# Changing a minibinder against endoribonuclease YbeY

The target is endoribonuclease YbeY from Synechococcus sp.

Target sequence: MELDLSLDASGVEIPEPLNGSLFAHDSWVPVLQQWIELVRSNPDLSCPSVVRQAPEVSLGLHFTNDAGIAELNSQWRQKSGPTDVLSFAALDDTPDWLEGEAVELGDIIVSVDTAQRQAQNHNHSLGYELHWLISHGLLHLLGWDHPDERRLSGMLALQERLLDSTGNVLPKGQRPVEIE

Starting binder: LIALAIRIYLYGRMEDPEQRRSAAKRVGRRVRGLTEEEVVSIFERAVRANPPNPDPIVAELRIRIREIFELLRQ

All structures and changes in binding described here are computed predictions, not laboratory measurements.

## Mutant 1

Q: How does the starting binder fare with glycine in place of Ala3 and lysine in place of Arg29?

A: The pair is predicted to be tolerated, and the start remains the running best. Position 3 trades packing on target Ala90 for a backbone hydrogen bond to target Asp93. Lysine keeps the positive charge at position 29 but loses the salt bridge to target Asp4.

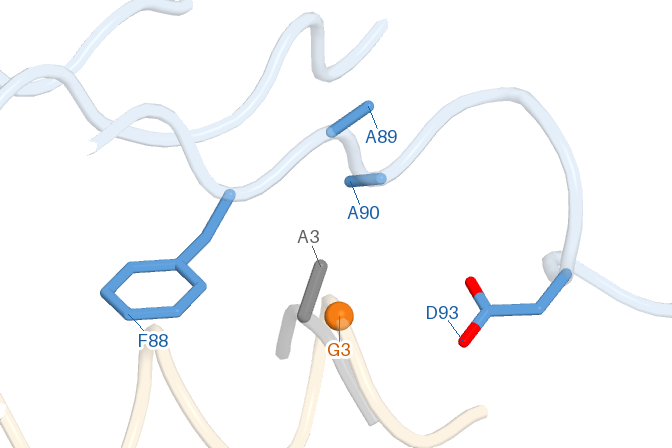
Glycine in place of Ala3, with old in gray, new in orange and target Phe88, Ala89, Ala90 and Asp93 in blue. These views use one predicted model apiece and draw its polar contacts as dashes; only those that persist from model to model count as bonds in the text.

## Mutant 2

Q: What about valine in place of Gln19 and threonine in place of Ala23?

A: These changes are predicted to be strongly advantageous, giving a new running best. Gln19 only grazes target Leu7, and Ala23 has no steady contact. Their replacements brush the target strand from Ser6 to Asp8, while binder Glu15 gains a backbone hydrogen bond to target Ser10. Such modest contacts do not readily explain so large a gain.

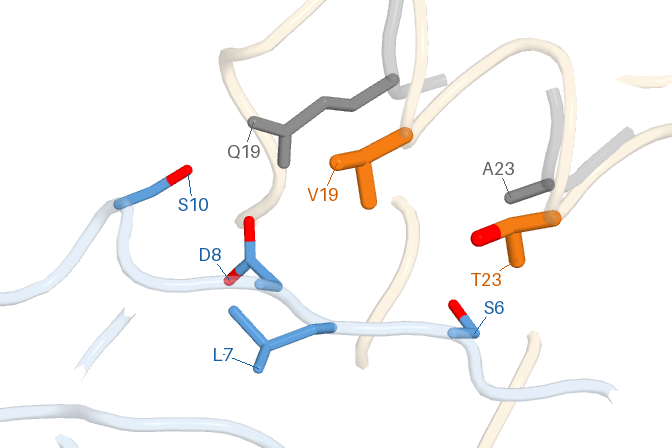
Valine in place of Gln19 and threonine in place of Ala23, with target Ser6, Leu7, Asp8 and Ser10.

## Mutant 3

Q: What does tyrosine in place of Ile6 do?

A: It is predicted to be severely damaging and is dropped. In the binder's first helix, Ile6 rests against target Trp76 and Phe88. Tyrosine keeps both and also reaches target Leu72, Asp107 and Ile109. More contact need not mean a better fit: the large, polar-tipped ring probably crowds this site.

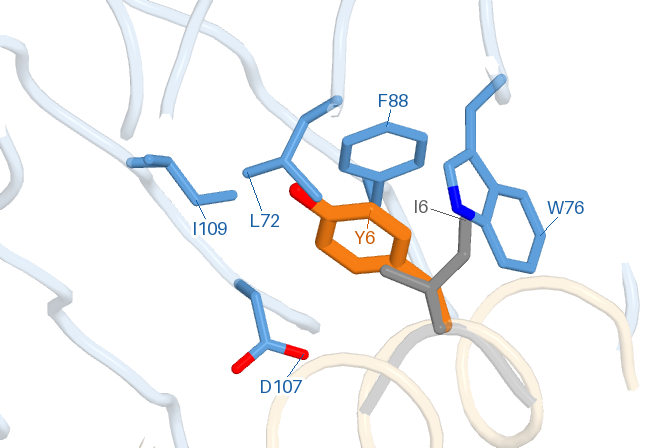
Tyrosine in place of Ile6, with target Leu72, Trp76, Phe88, Asp107 and Ile109.

## Mutant 4

Q: What follows from asparagine in place of Ile2 and histidine in place of Arg7?

A: This mutant is predicted to be highly damaging, so the running best stands. Asparagine loses Ile2's packing on target Trp76 and its backbone hydrogen bond to target Asp93. Histidine, shorter and mostly uncharged, loses Arg7's salt bridges to target Glu104 and Asp107. The binder also shifts position, and either change could be responsible.

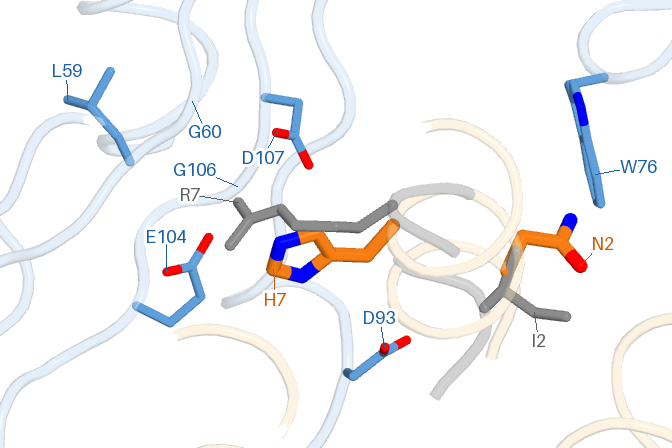
Asparagine in place of Ile2 and histidine in place of Arg7, with target residues including Trp76, Asp93, Glu104 and Asp107.

## Mutant 5

Q: How about asparagine in place of Tyr9 and valine in place of Met14?

A: Together they are predicted to be severely damaging, and neither is kept. Binder Tyr9 hydrogen-bonds to target Glu71 and lies against Leu72 and Trp76 on the same target helix, whereas asparagine hardly reaches Trp76. Valine preserves Met14's contact with target Asp8, so the missing ring is the likelier cause.

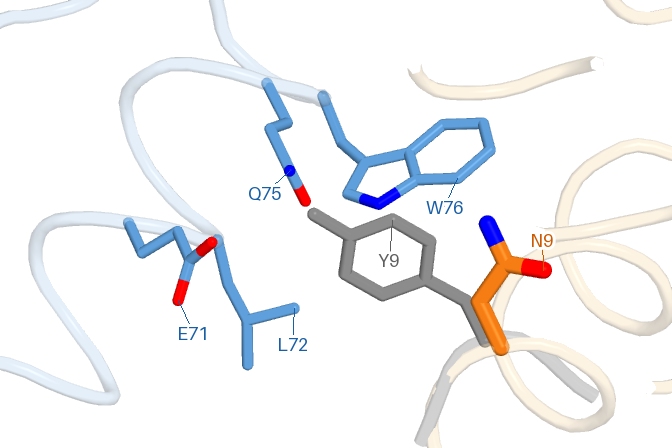
Asparagine in place of Tyr9, with target Glu71, Leu72, Gln75 and Trp76.

## Mutant 6

Q: What happens with leucine in place of Ala5 and lysine in place of Ile6?

A: The combination is predicted to be very damaging and is discarded. Leucine turns a glancing contact with target Trp76 into packing. Lysine still meets target Trp76 and Phe88, but burying its charge there may be costly.

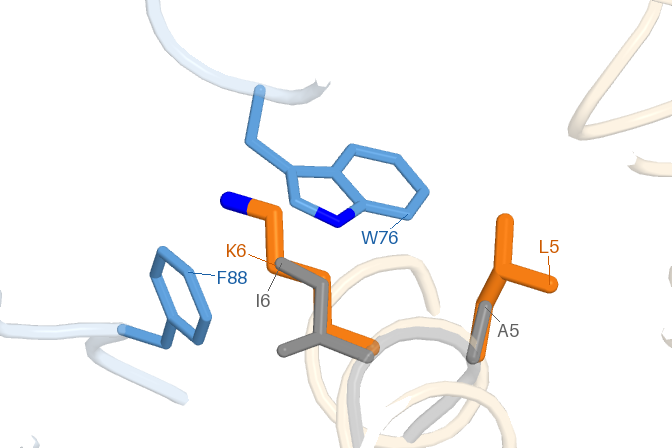
Leucine in place of Ala5 and lysine in place of Ile6, with target Trp76 and Phe88.

## Mutant 7

Q: What comes of glutamine in place of Arg30 and valine in place of Phe43?

A: The pair is predicted to be advantageous and joins the running best. In the binder's second helix, position 30 exchanges packing on target Glu104 for a hydrogen bond to target Thr94. Position 43, in the third helix, has no steady target contact either way, though it could affect the binder's own packing. Neither change can be credited alone.

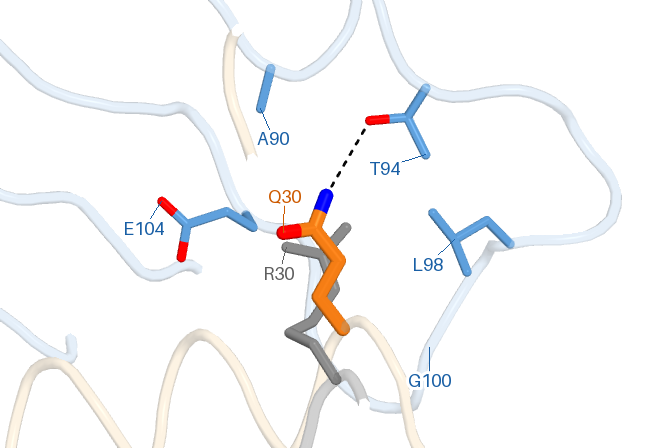
Glutamine in place of Arg30, with target residues including Thr94, Leu98 and Glu104.

## Mutant 8

Q: How does the binder fare with arginine in place of Ile6 and methionine in place of Arg7?

A: These changes are predicted to be damaging and are not kept. Arg6 retains the contacts with target Trp76 and Phe88 and adds a hydrogen bond to the backbone of target Ala89. Met7 touches target Glu104 but cannot form Arg7's salt bridges. Moving the charge from an acidic patch to an aromatic one plausibly suits neither.

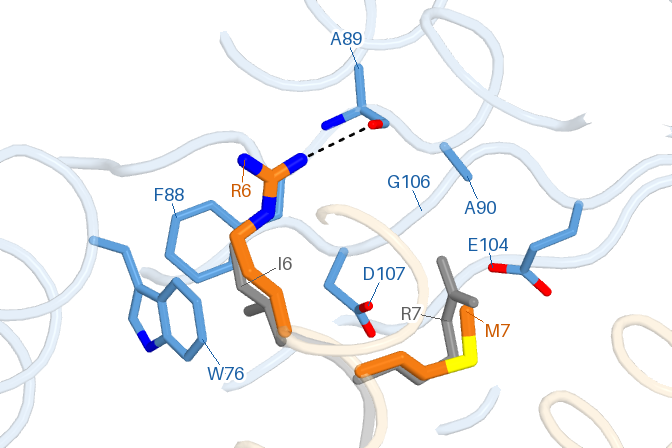
Arginine in place of Ile6 and methionine in place of Arg7, with target residues including Trp76, Phe88, Glu104 and Asp107.

## Mutant 9

Q: What about alanine in place of Val19 and glutamine in place of Arg29?

A: The predicted effect is neutral, leaving the running best unchanged. Alanine keeps Val19's packing on target Asp8 but not on Leu7. Glutamine gives up the salt bridge to target Asp4, which again appears dispensable.

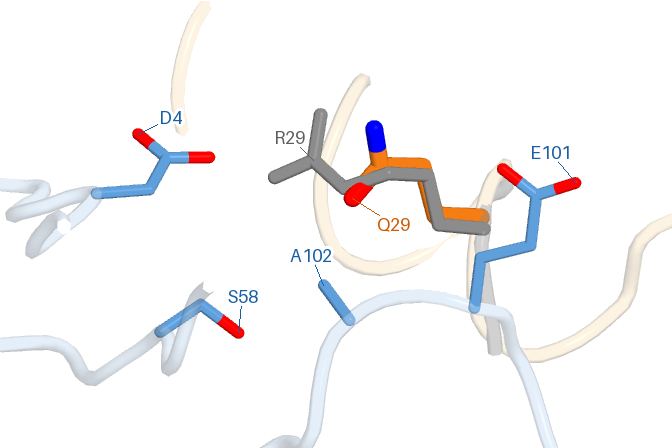
Glutamine in place of Arg29, with target Asp4, Ser58, Glu101 and Ala102.

## Mutant 10

Q: What do histidine in place of Gly28 and glutamate in place of Arg45 do?

A: They are predicted to be tolerated but are not carried forward. Neither position has a lasting target contact before or after. Binder Arg29 gains a salt bridge to target Glu56, without evident benefit.

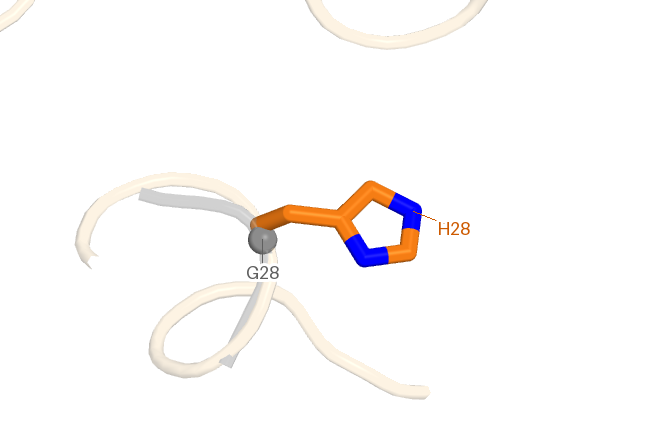
Histidine in place of Gly28, with no target residue near enough to draw.

## Mutant 11

Q: What does leucine in place of Pro51 do?

A: This change is predicted to be advantageous and enters the running best. The proline, in a binder loop, has no steady target contact, while leucine reaches target Trp76. The longer nonpolar side chain probably helps bury that ring, although removing proline may also relax the loop.

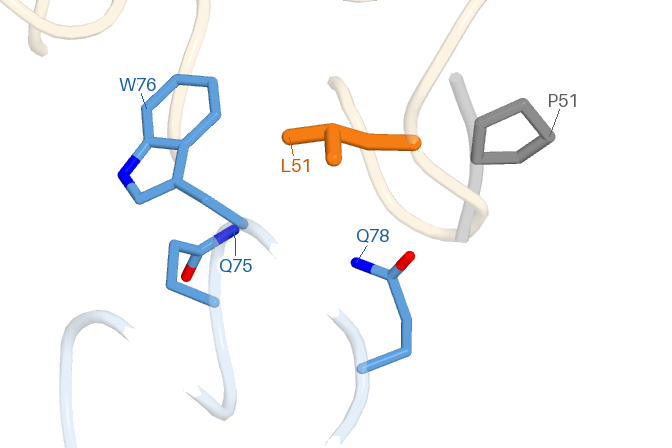
Leucine in place of Pro51, with target Gln75, Trp76 and Gln78.

## Mutant 12

Q: What follows from histidine in place of Ile2 and tryptophan in place of Val47?

A: The mutant is predicted to be damaging and is set aside. Trp47 leans on target Trp76, which valine only skims, but binder positions 2 and 51 lose their packing there. Backbone hydrogen bonds from binder positions 1 and 2 to target Asp93 also go. These losses may outweigh the new contact.

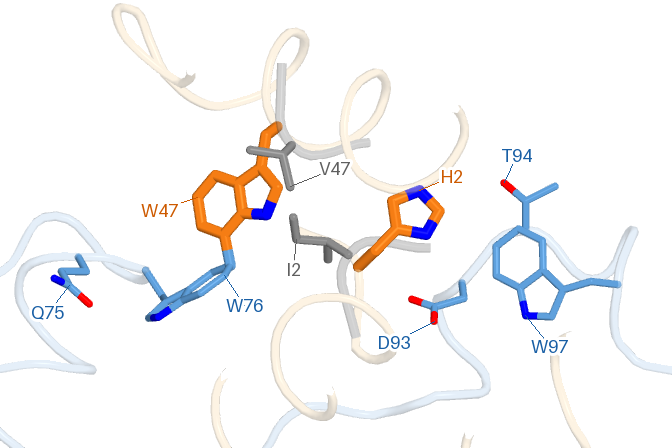
Histidine in place of Ile2 and tryptophan in place of Val47, with target residues including Trp76, Asp93 and Trp97.

## Mutant 13

Q: How about valine in place of Ile6 and alanine in place of Ser22?

A: The running best stands, as the pair is predicted to be tolerated without gain. Valine, branched and nonpolar like isoleucine, maintains contact with target Trp76 and Phe88. Alanine lacks the hydroxyl that bonds binder Ser22 to target Ser6, apparently at little cost.

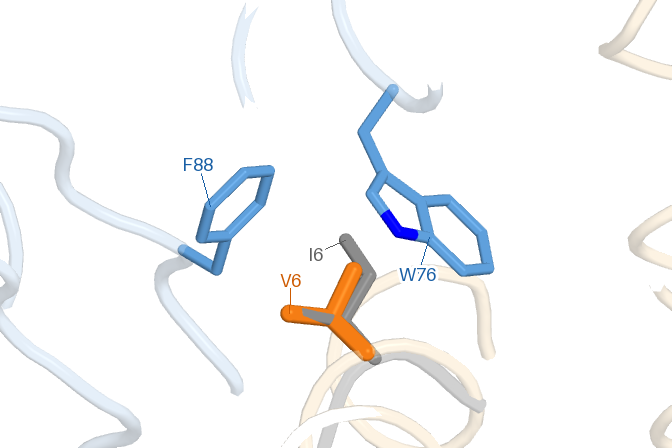
Valine in place of Ile6, with target Trp76 and Phe88.

## Mutant 14

Q: What happens with serine in place of Asp16?

A: The change is predicted to be neutral and is not adopted. This binder loop position makes no steady target contact with either side chain, which may be why its charge matters little.

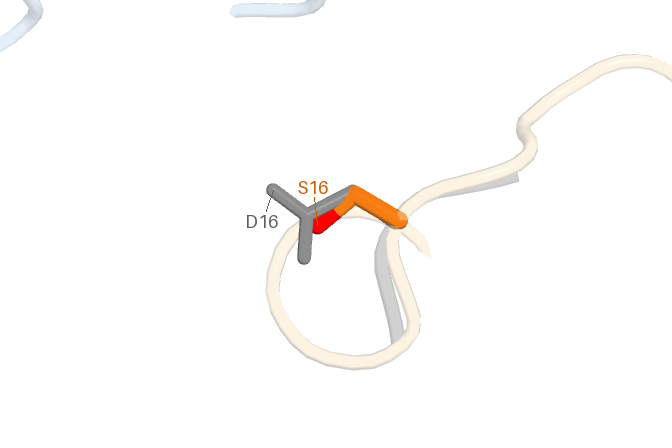
Serine in place of Asp16, with no target residue near enough to draw.

## Mutant 15

Q: What comes of leucine in place of Ile6 and phenylalanine in place of Tyr11?

A: This pair is predicted to be tolerated, and the running best stays. Leucine sits against target Trp76 and Phe88 as isoleucine does, and neither ring at binder position 11 steadily engages the target.

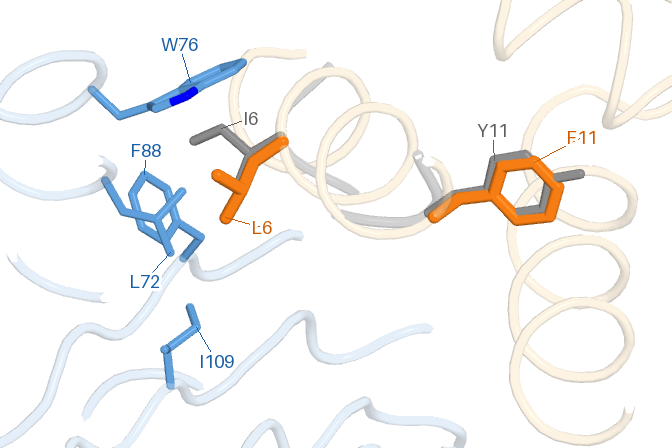
Leucine in place of Ile6 and phenylalanine in place of Tyr11, with target Leu72, Trp76, Phe88 and Ile109.

## The overall best

Mutant 11 is the best design, predicted to bind far better than the start. It carries Val19, Thr23, Gln30, Val43 and Leu51, and its interface is modelled with confidence.

Final binder: LIALAIRIYLYGRMEDPEVRRSTAKRVGRQVRGLTEEEVVSIVERAVRANLPNPDPIVAELRIRIREIFELLRQ

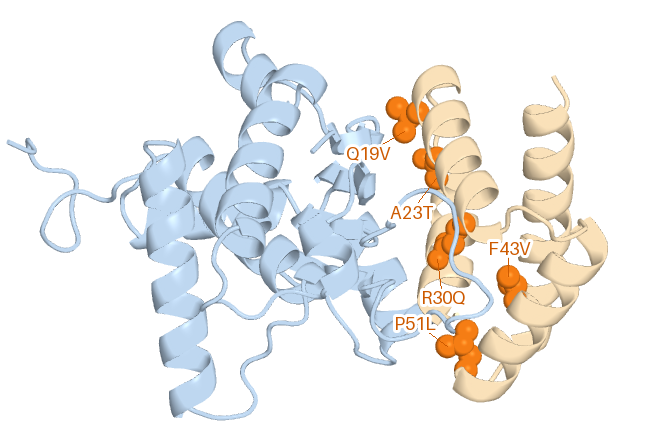
The final complex, with the target pale blue, the binder pale orange and side chains that differ from the start as orange spheres.

## What YbeY wants from a binder

The predictions favor an interface built on the binder's first helix. Position 6 suits a branched aliphatic side chain (isoleucine, valine or leucine) against target Trp76 and Phe88. Nonpolar Ile2 and aromatic Tyr9 also cover target Trp76, and positively charged Arg7 pairs with target Glu104 and Asp107, though these three binder positions are varied only alongside other changes. Leucine at binder position 51 adds to the cover on target Trp76 and is advantageous by itself.

In the second helix, binder Arg26, never varied, shares Arg7's acidic partners. The predictions favor binder Val19 with Thr23, and Gln30 with Val43, as pairs. Binder positions 11, 16, 22, 28, 29 and 45 accept the changes tried.

They disfavor tyrosine at binder position 6, and probably also a positive charge there, polar side chains at position 2, loss of the charge at position 7 and loss of the ring at position 9.